Substitutions in a minibinder against a bacterial helix-turn-helix regulator

The target is a bacterial helix-turn-helix transcriptional regulator with the sequence: MESYLDIERLASLVRKKRGSRGLRETATDIGNVSPSTLSRVESGKMPDMETFVALCNWLQVPPAELFRTSKEEQLDTPEAIAIQLRADKNLDPAIANALASLVKAAYRDLSQNDGELKQDP

The starting design is a 64-residue minibinder with the sequence: SNALSEAMFKAMAVAFRELERRGIPASEIPYKLILRLVREAKAKGMTPEEFYELFKEEVKKYLN

Here is the predicted structure of the unmutated complex.
Amino acid sequence: MESYLDIERLASLVRKKRGSRGLRETATDIGNVSPSTLSRVESGKMPDMETFVALCNWLQVPPAELFRTSKEEQLDTPEAIAIQLRADKNLDPAIANALASLVKAAYRDLSQNDGELKQDP
Amino acid sequence: SNALSEAMFKAMAVAFRELERRGIPASEIPYKLILRLVREAKAKGMTPEEFYELFKEEVKKYLN
């Protein structure tokens, strides 16, 4: 029962992009996905790989971002911390960005990788 | 049963983790490559181990 896929995040993104539109219309827009399959994914059911890739293409999200083991196990990385700071609704966005930049700069100084700051958006 | 599909997810997770460990952005892998490999695996009835090795080799070739 190990979940390699962040199915909860996938389901949330699909629900948000579909919005109030019908399942049949949305499944047609995605292509190669039935309305019942789309409904199951929105309810948190694990899709097959073809469905997963089709959804990622429609959502315009790289498949790797939806795997649990690549990002969520390393929430103590500067990139993960920056994401959490920018998503915090209780922080002023300018303050959240400044804190995220500070964390990334500190991590860069501690590592030998010197050229790539992932700032923003 | 979706035994092959589950193996495909496992193989992708392992490969994405390895690419990330090497500092290669897994987001650079195009969806068309992934779809082609999935279709080939299903058409040939690949075992999970066969798919895992295919996926790794094709991703390495693509990133060269």

All structures and outcomes here are computed predictions, not measurements, and real binding may differ.

The L35V mutant shortens a hydrophobic side chain in binder helix 2. The contacts of L35 are unknown, because the starting design cannot be placed reliably on the target. The substitution is predicted to be neutral, and the starting design remains the running best. V35 rests against target V53, but this contact brings no clear advantage.

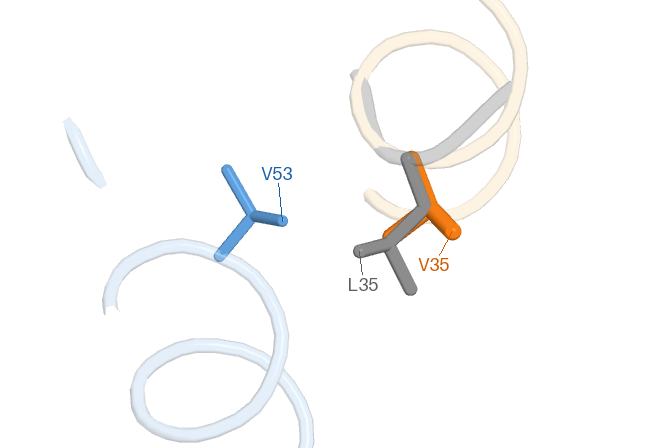
L35V is shown near target V53, with the old binder overlaid on the new pose, the old side chain gray, the new one orange and the target residue blue. In every panel, a dashed line is a polar contact in that particular model; the discussion ignores those that don't recur across predictions.

M12F replaces a flexible methionine in helix 1, whose contacts are likewise undefined, with a rigid aromatic ring. The mutant scores below the running best and is dropped. Its placement is also uncertain, so no contact explains the decline.

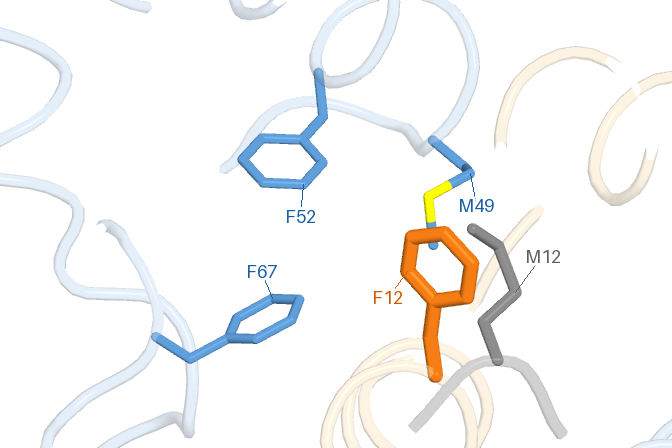
M12F is shown with target M49, F52 and F67, the old binder overlaid on the new pose.

F9I and E20D exchange a ring for a branched side chain and shorten an acidic one, at helix 1 positions with no assignable partners. Together they are predicted to be deleterious. The binder still lacks a dependable pose, and the effects of the two substitutions cannot be separated.

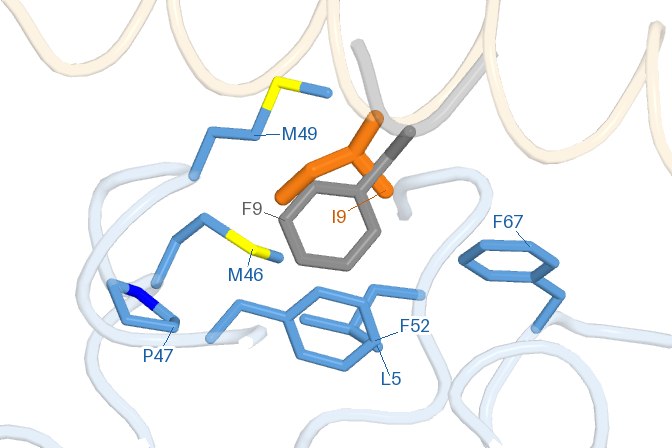
F9I is shown with target L5, M46, P47, M49, F52 and F67, the old binder overlaid on the new pose.

R17H puts a shorter, mostly uncharged histidine in place of a helix 1 arginine of unknown contacts. This mutant scores far above the starting design and becomes the running best. The binder now has a defined pose, with helices 1 and 2 against the target. H17 itself makes no consistent contact, so the gain may be indirect, and the contacts do not explain it.

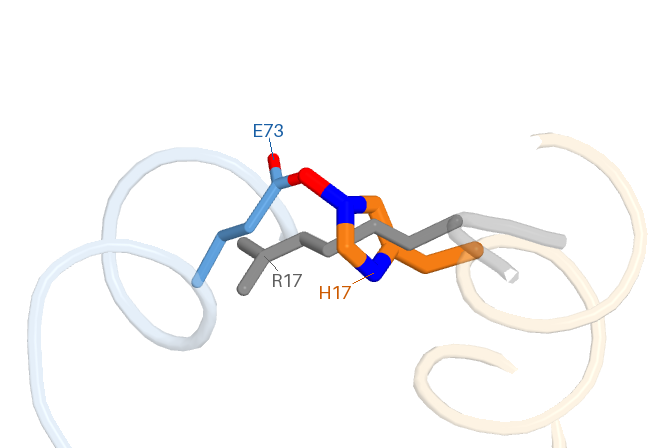
R17H is shown with target E73, the old binder overlaid on the new pose.

The next mutant combines F9M, M12V, S27V and R39K. In helix 1, F9 lies against target L5, M46, M49, F52 and F67, and M12 against M49 and F67. Binder loop residue S27 grazes target P62, while R39 in helix 2 forms a salt bridge with target E50. The combination scores far below the running best, and the pose becomes uncertain. Smaller side chains at 9 and 12 may underfill the hydrophobic patch, although no substitution is tested alone.

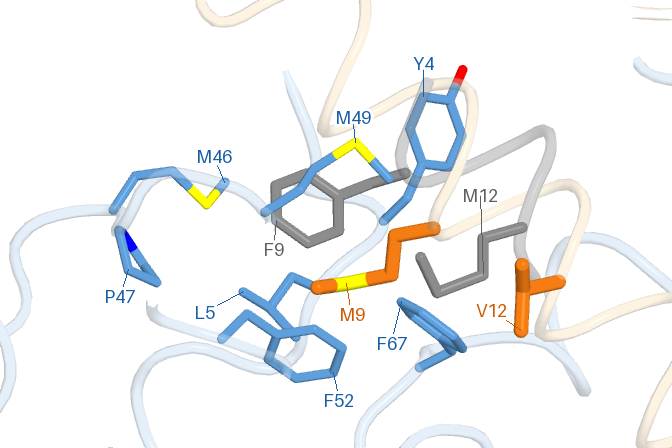
F9M and M12V are shown with target Y4, L5, M46, P47, M49, F52 and F67, the mutant overlaid on the earlier pose.

Y31W enlarges a helix 2 aromatic residue that leans on target N57. It is predicted to be strongly deleterious, and leaves the binder without a reliable placement. The indole may be too bulky to lie along this target helix as the tyrosine ring does.

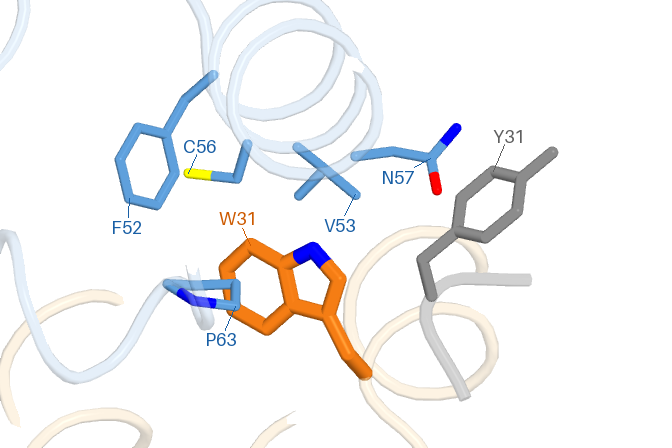
Y31W is shown with target F52, V53, C56, N57 and P63, the mutant overlaid on the earlier pose.

F16Y and F51L alter two binder phenylalanines. F16 in helix 1 covers target P63, A64 and F67, and F51 in helix 3 meets target M49. The mutant scores far below the running best, with no trustworthy pose. Burying a hydroxyl against a nonpolar surface could be costly, as could reduced coverage of M49, but the pair does not distinguish these causes.

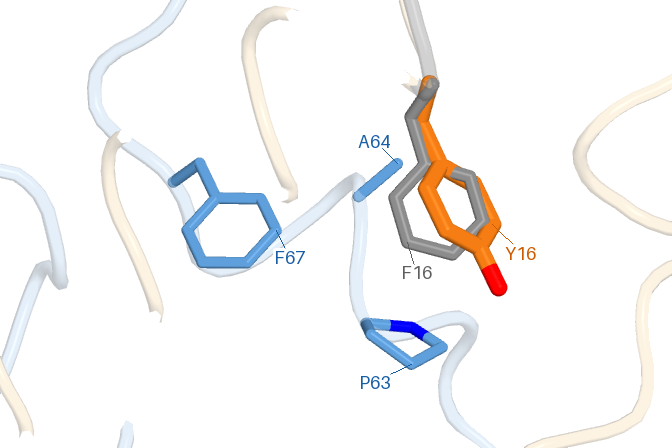
F16Y is shown with target P63, A64 and F67, the mutant overlaid on the earlier pose.

A13N and L35S introduce polar groups where binder A13 touches target F67 and binder L35 lies against target E50. The prediction is strongly deleterious, and new contacts cannot be assigned. Asparagine may fit poorly beside the F67 ring, and serine may be too small to replace the packing of leucine.

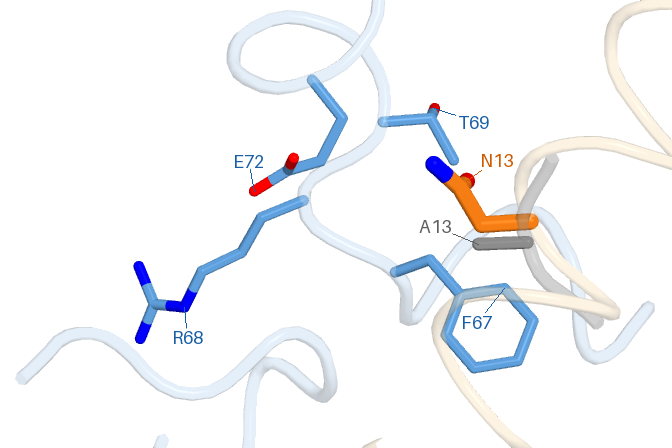
A13N is shown with target F67, R68, T69 and E72, the mutant overlaid on the earlier pose.

A26S changes a loop residue that lightly brushes target P62 and A64, while K60E reverses a helix 3 charge with no regular target partner. The pair is predicted to be beneficial, and both substitutions join H17 in the running best. S26 keeps the same faint contacts, E60 gains none, and binder F9 now also reaches target D48. A subtle change in the loop or in overall charge may help, but neither substitution can be credited alone.

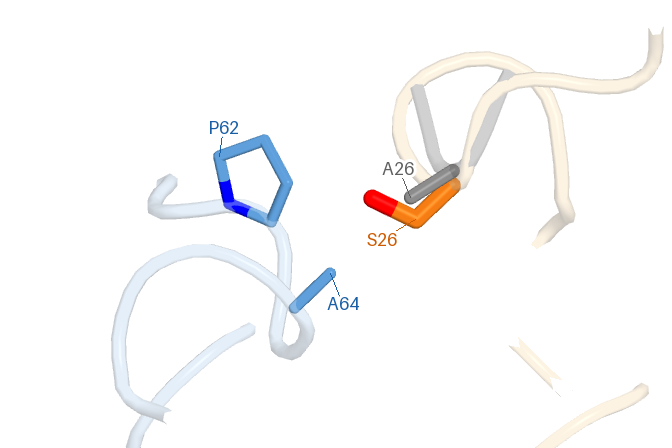
A26S is shown with target P62 and A64, the old binder overlaid on the new pose.

A11E and Y31D add two carboxylates. A11 in helix 1 has no persistent target contact, whereas binder Y31 now spans target V53, A54 and N57. This mutant scores far below the running best and loses its defined pose. Aspartate probably cannot supply the broad packing surface of tyrosine, though E11 may contribute to the loss.

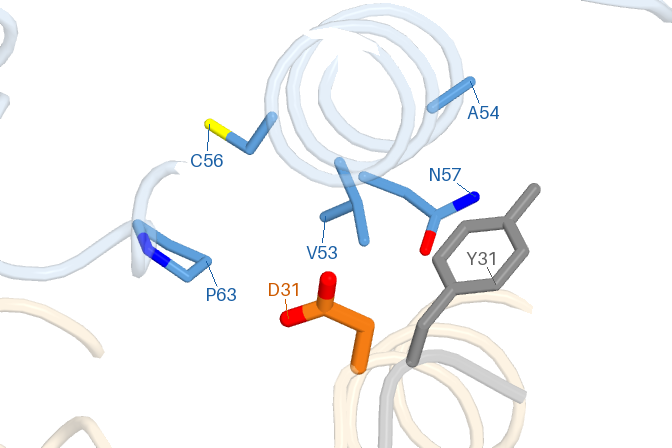
Y31D is shown with target V53, A54, C56, N57 and P63.

M12I changes the shape of the binder side chain nestled among target M49, F52 and F67. On its own it is predicted to be strongly deleterious, with no reliable docking. Because isoleucine is similar in size and also hydrophobic, the site likely depends on the reach and flexibility of unbranched methionine. That reading also fits the mutants carrying phenylalanine or valine here.

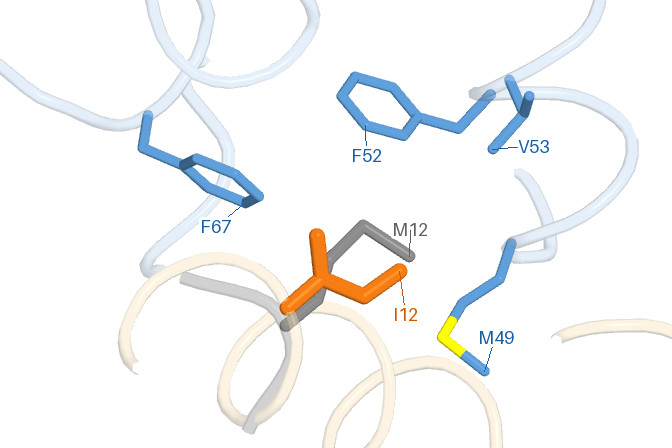
M12I is shown with target M49, F52, V53 and F67, the mutant overlaid on the earlier pose.

E6W and Y52W place tryptophans in helices 1 and 3. Binder E6 hydrogen-bonds to S3 in a target strand, and binder Y52 has no stable target contact. The mutant scores far below the running best, and its position on the target is unresolved. Losing the hydrogen bond or adding bulk at either site could be responsible.

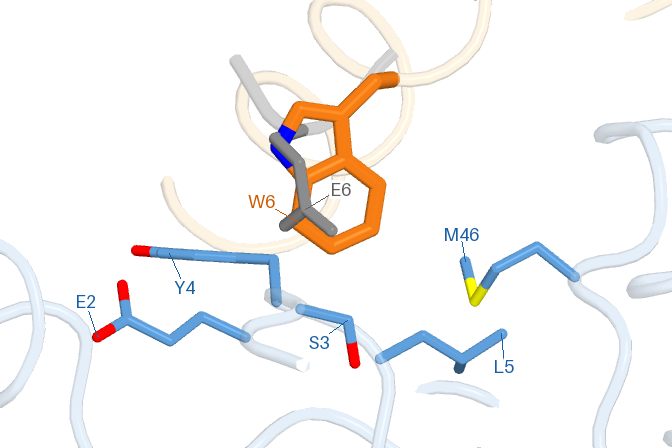
E6W is shown with target E2, S3, Y4, L5 and M46.

E57K reverses the charge of a helix 3 residue that does not consistently touch the target. The mutant scores about level with the running best and is not carried forward. K57 also finds no partner, suggesting that charge at this position matters little.

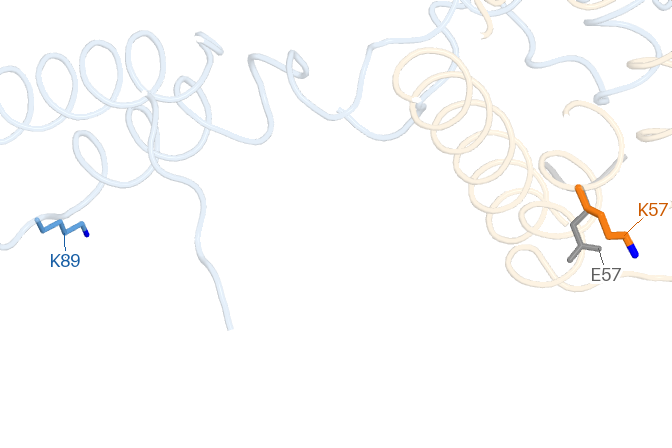
E57K is shown with target K89.

M8E, K10I, I34F and R39K arrive together. In helix 1, M8 touches target M49 and K10 hydrogen-bonds to target Y4. In helix 2, I34 sits against target V53 and P63, and R39 pairs with target E50. The set is predicted to be strongly deleterious, and no clear pose remains. A charge beside M49, a lost hydrogen bond and crowding at 34 are all plausible causes. R39K again appears only in combination, so its own effect is unknown.

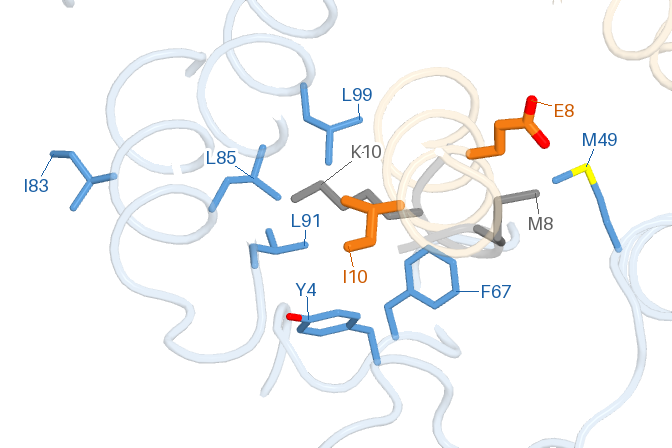
K10I and M8E are shown with target Y4, M49, F67, I83, L85, L91 and L99.

I34K puts a charged side chain at the binder position facing target V53 and P63. It scores far below the running best. K34 retains V53 but loses P63, and binder F16 comes away from target A64. Binder Y31 and R39 form new hydrogen bonds to target N32, which suggests a shifted interface. These bonds apparently do not offset placing a charge on a nonpolar surface.

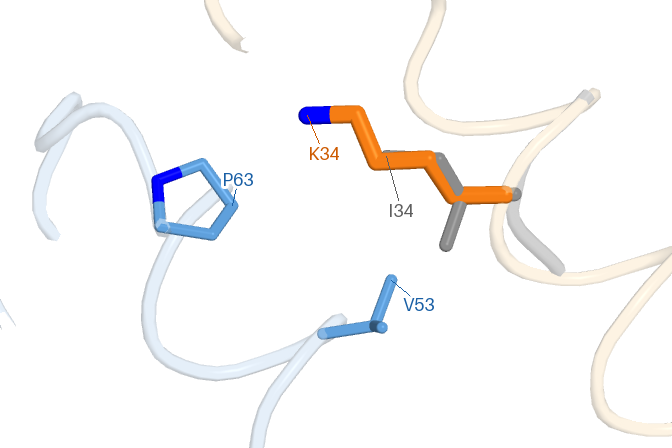
I34K is shown with target V53 and P63, the old binder overlaid on the new pose.

A11L and V14M enlarge two helix 1 residues, neither in sustained contact with the target. The predicted effect is strongly deleterious, and the pose is no longer dependable. Interface contacts do not explain this, although the added bulk might disturb the binder's own packing.

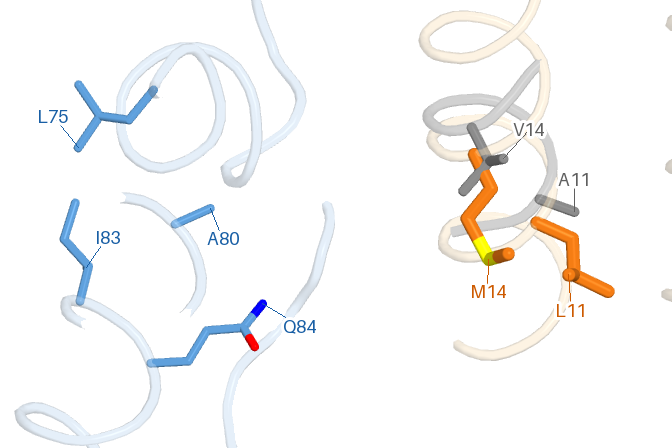
V14M and A11L are shown with target L75, A80, I83 and Q84.

Another mutant combines S5Q, A13G, H17R and S27R. Binder S5 and H17 in helix 1 have no regular target partners, A13 touches target F67, and S27 rests on target P62. It scores above the running best, and all four substitutions are kept. Q5 lies against target M46 and D48 and hydrogen-bonds to the P47 backbone, while binder E6 gains contact with M46. R27 keeps P62 and adds a salt bridge to target E65. G13 only skims target S3 and F67, as R17 does T69. The new polar contacts plausibly drive the gain, though none is isolated. The return of arginine shows that histidine at 17 is not required in this background.

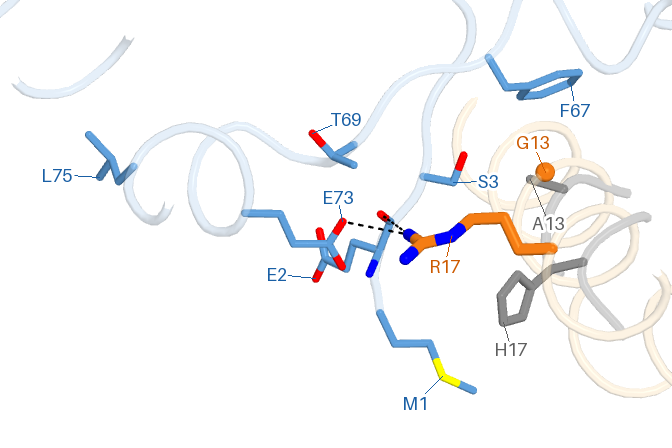
H17R and A13G are shown with target M1, E2, S3, F67, T69, E73 and L75.

This mutant is the best design overall. It scores far above the start, has a confidently predicted interface, and carries the net substitutions S5Q, A13G, A26S, S27R and K60E.

Its sequence is: SNALQEAMFKAMGVAFRELERRGIPSREIPYKLILRLVREAKAKGMTPEEFYELFKEEVEKYLN

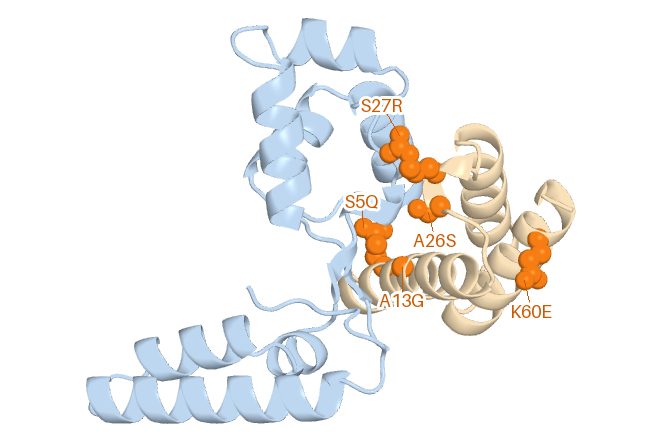
The final complex is shown with the target in pale blue, the binder in pale orange and the side chains that differ from the start as orange spheres.

The predictions favor a binder that closely covers the hydrophobic surface around target M49, F52, V53, P63 and F67. Helix 1 supplies aromatic F9 and F16 and flexible M8 and M12. Helix 2 adds aliphatic I34, L35 and V38, with Y31 against target N57, and F51 in helix 3 helps enclose target M49. Single substitutions give the clearest support for methionine at 12, tyrosine at 31 and a nonpolar residue such as isoleucine at 34. The other preferences rest on combined mutants and modelled contacts.

Around this core, the predictions favor long polar side chains: Q5 at the backbone of target P47, K10 beside target Y4, and arginines at 27 and 39 paired with target E65 and E50. They disfavor charged or polar groups within the hydrophobic patch, branching or a ring at 12, and a larger ring at 31. Mutants that enlarge binder positions 11, 13 or 14 also score far below their parents, so small residues appear preferable there even where they contribute little direct contact.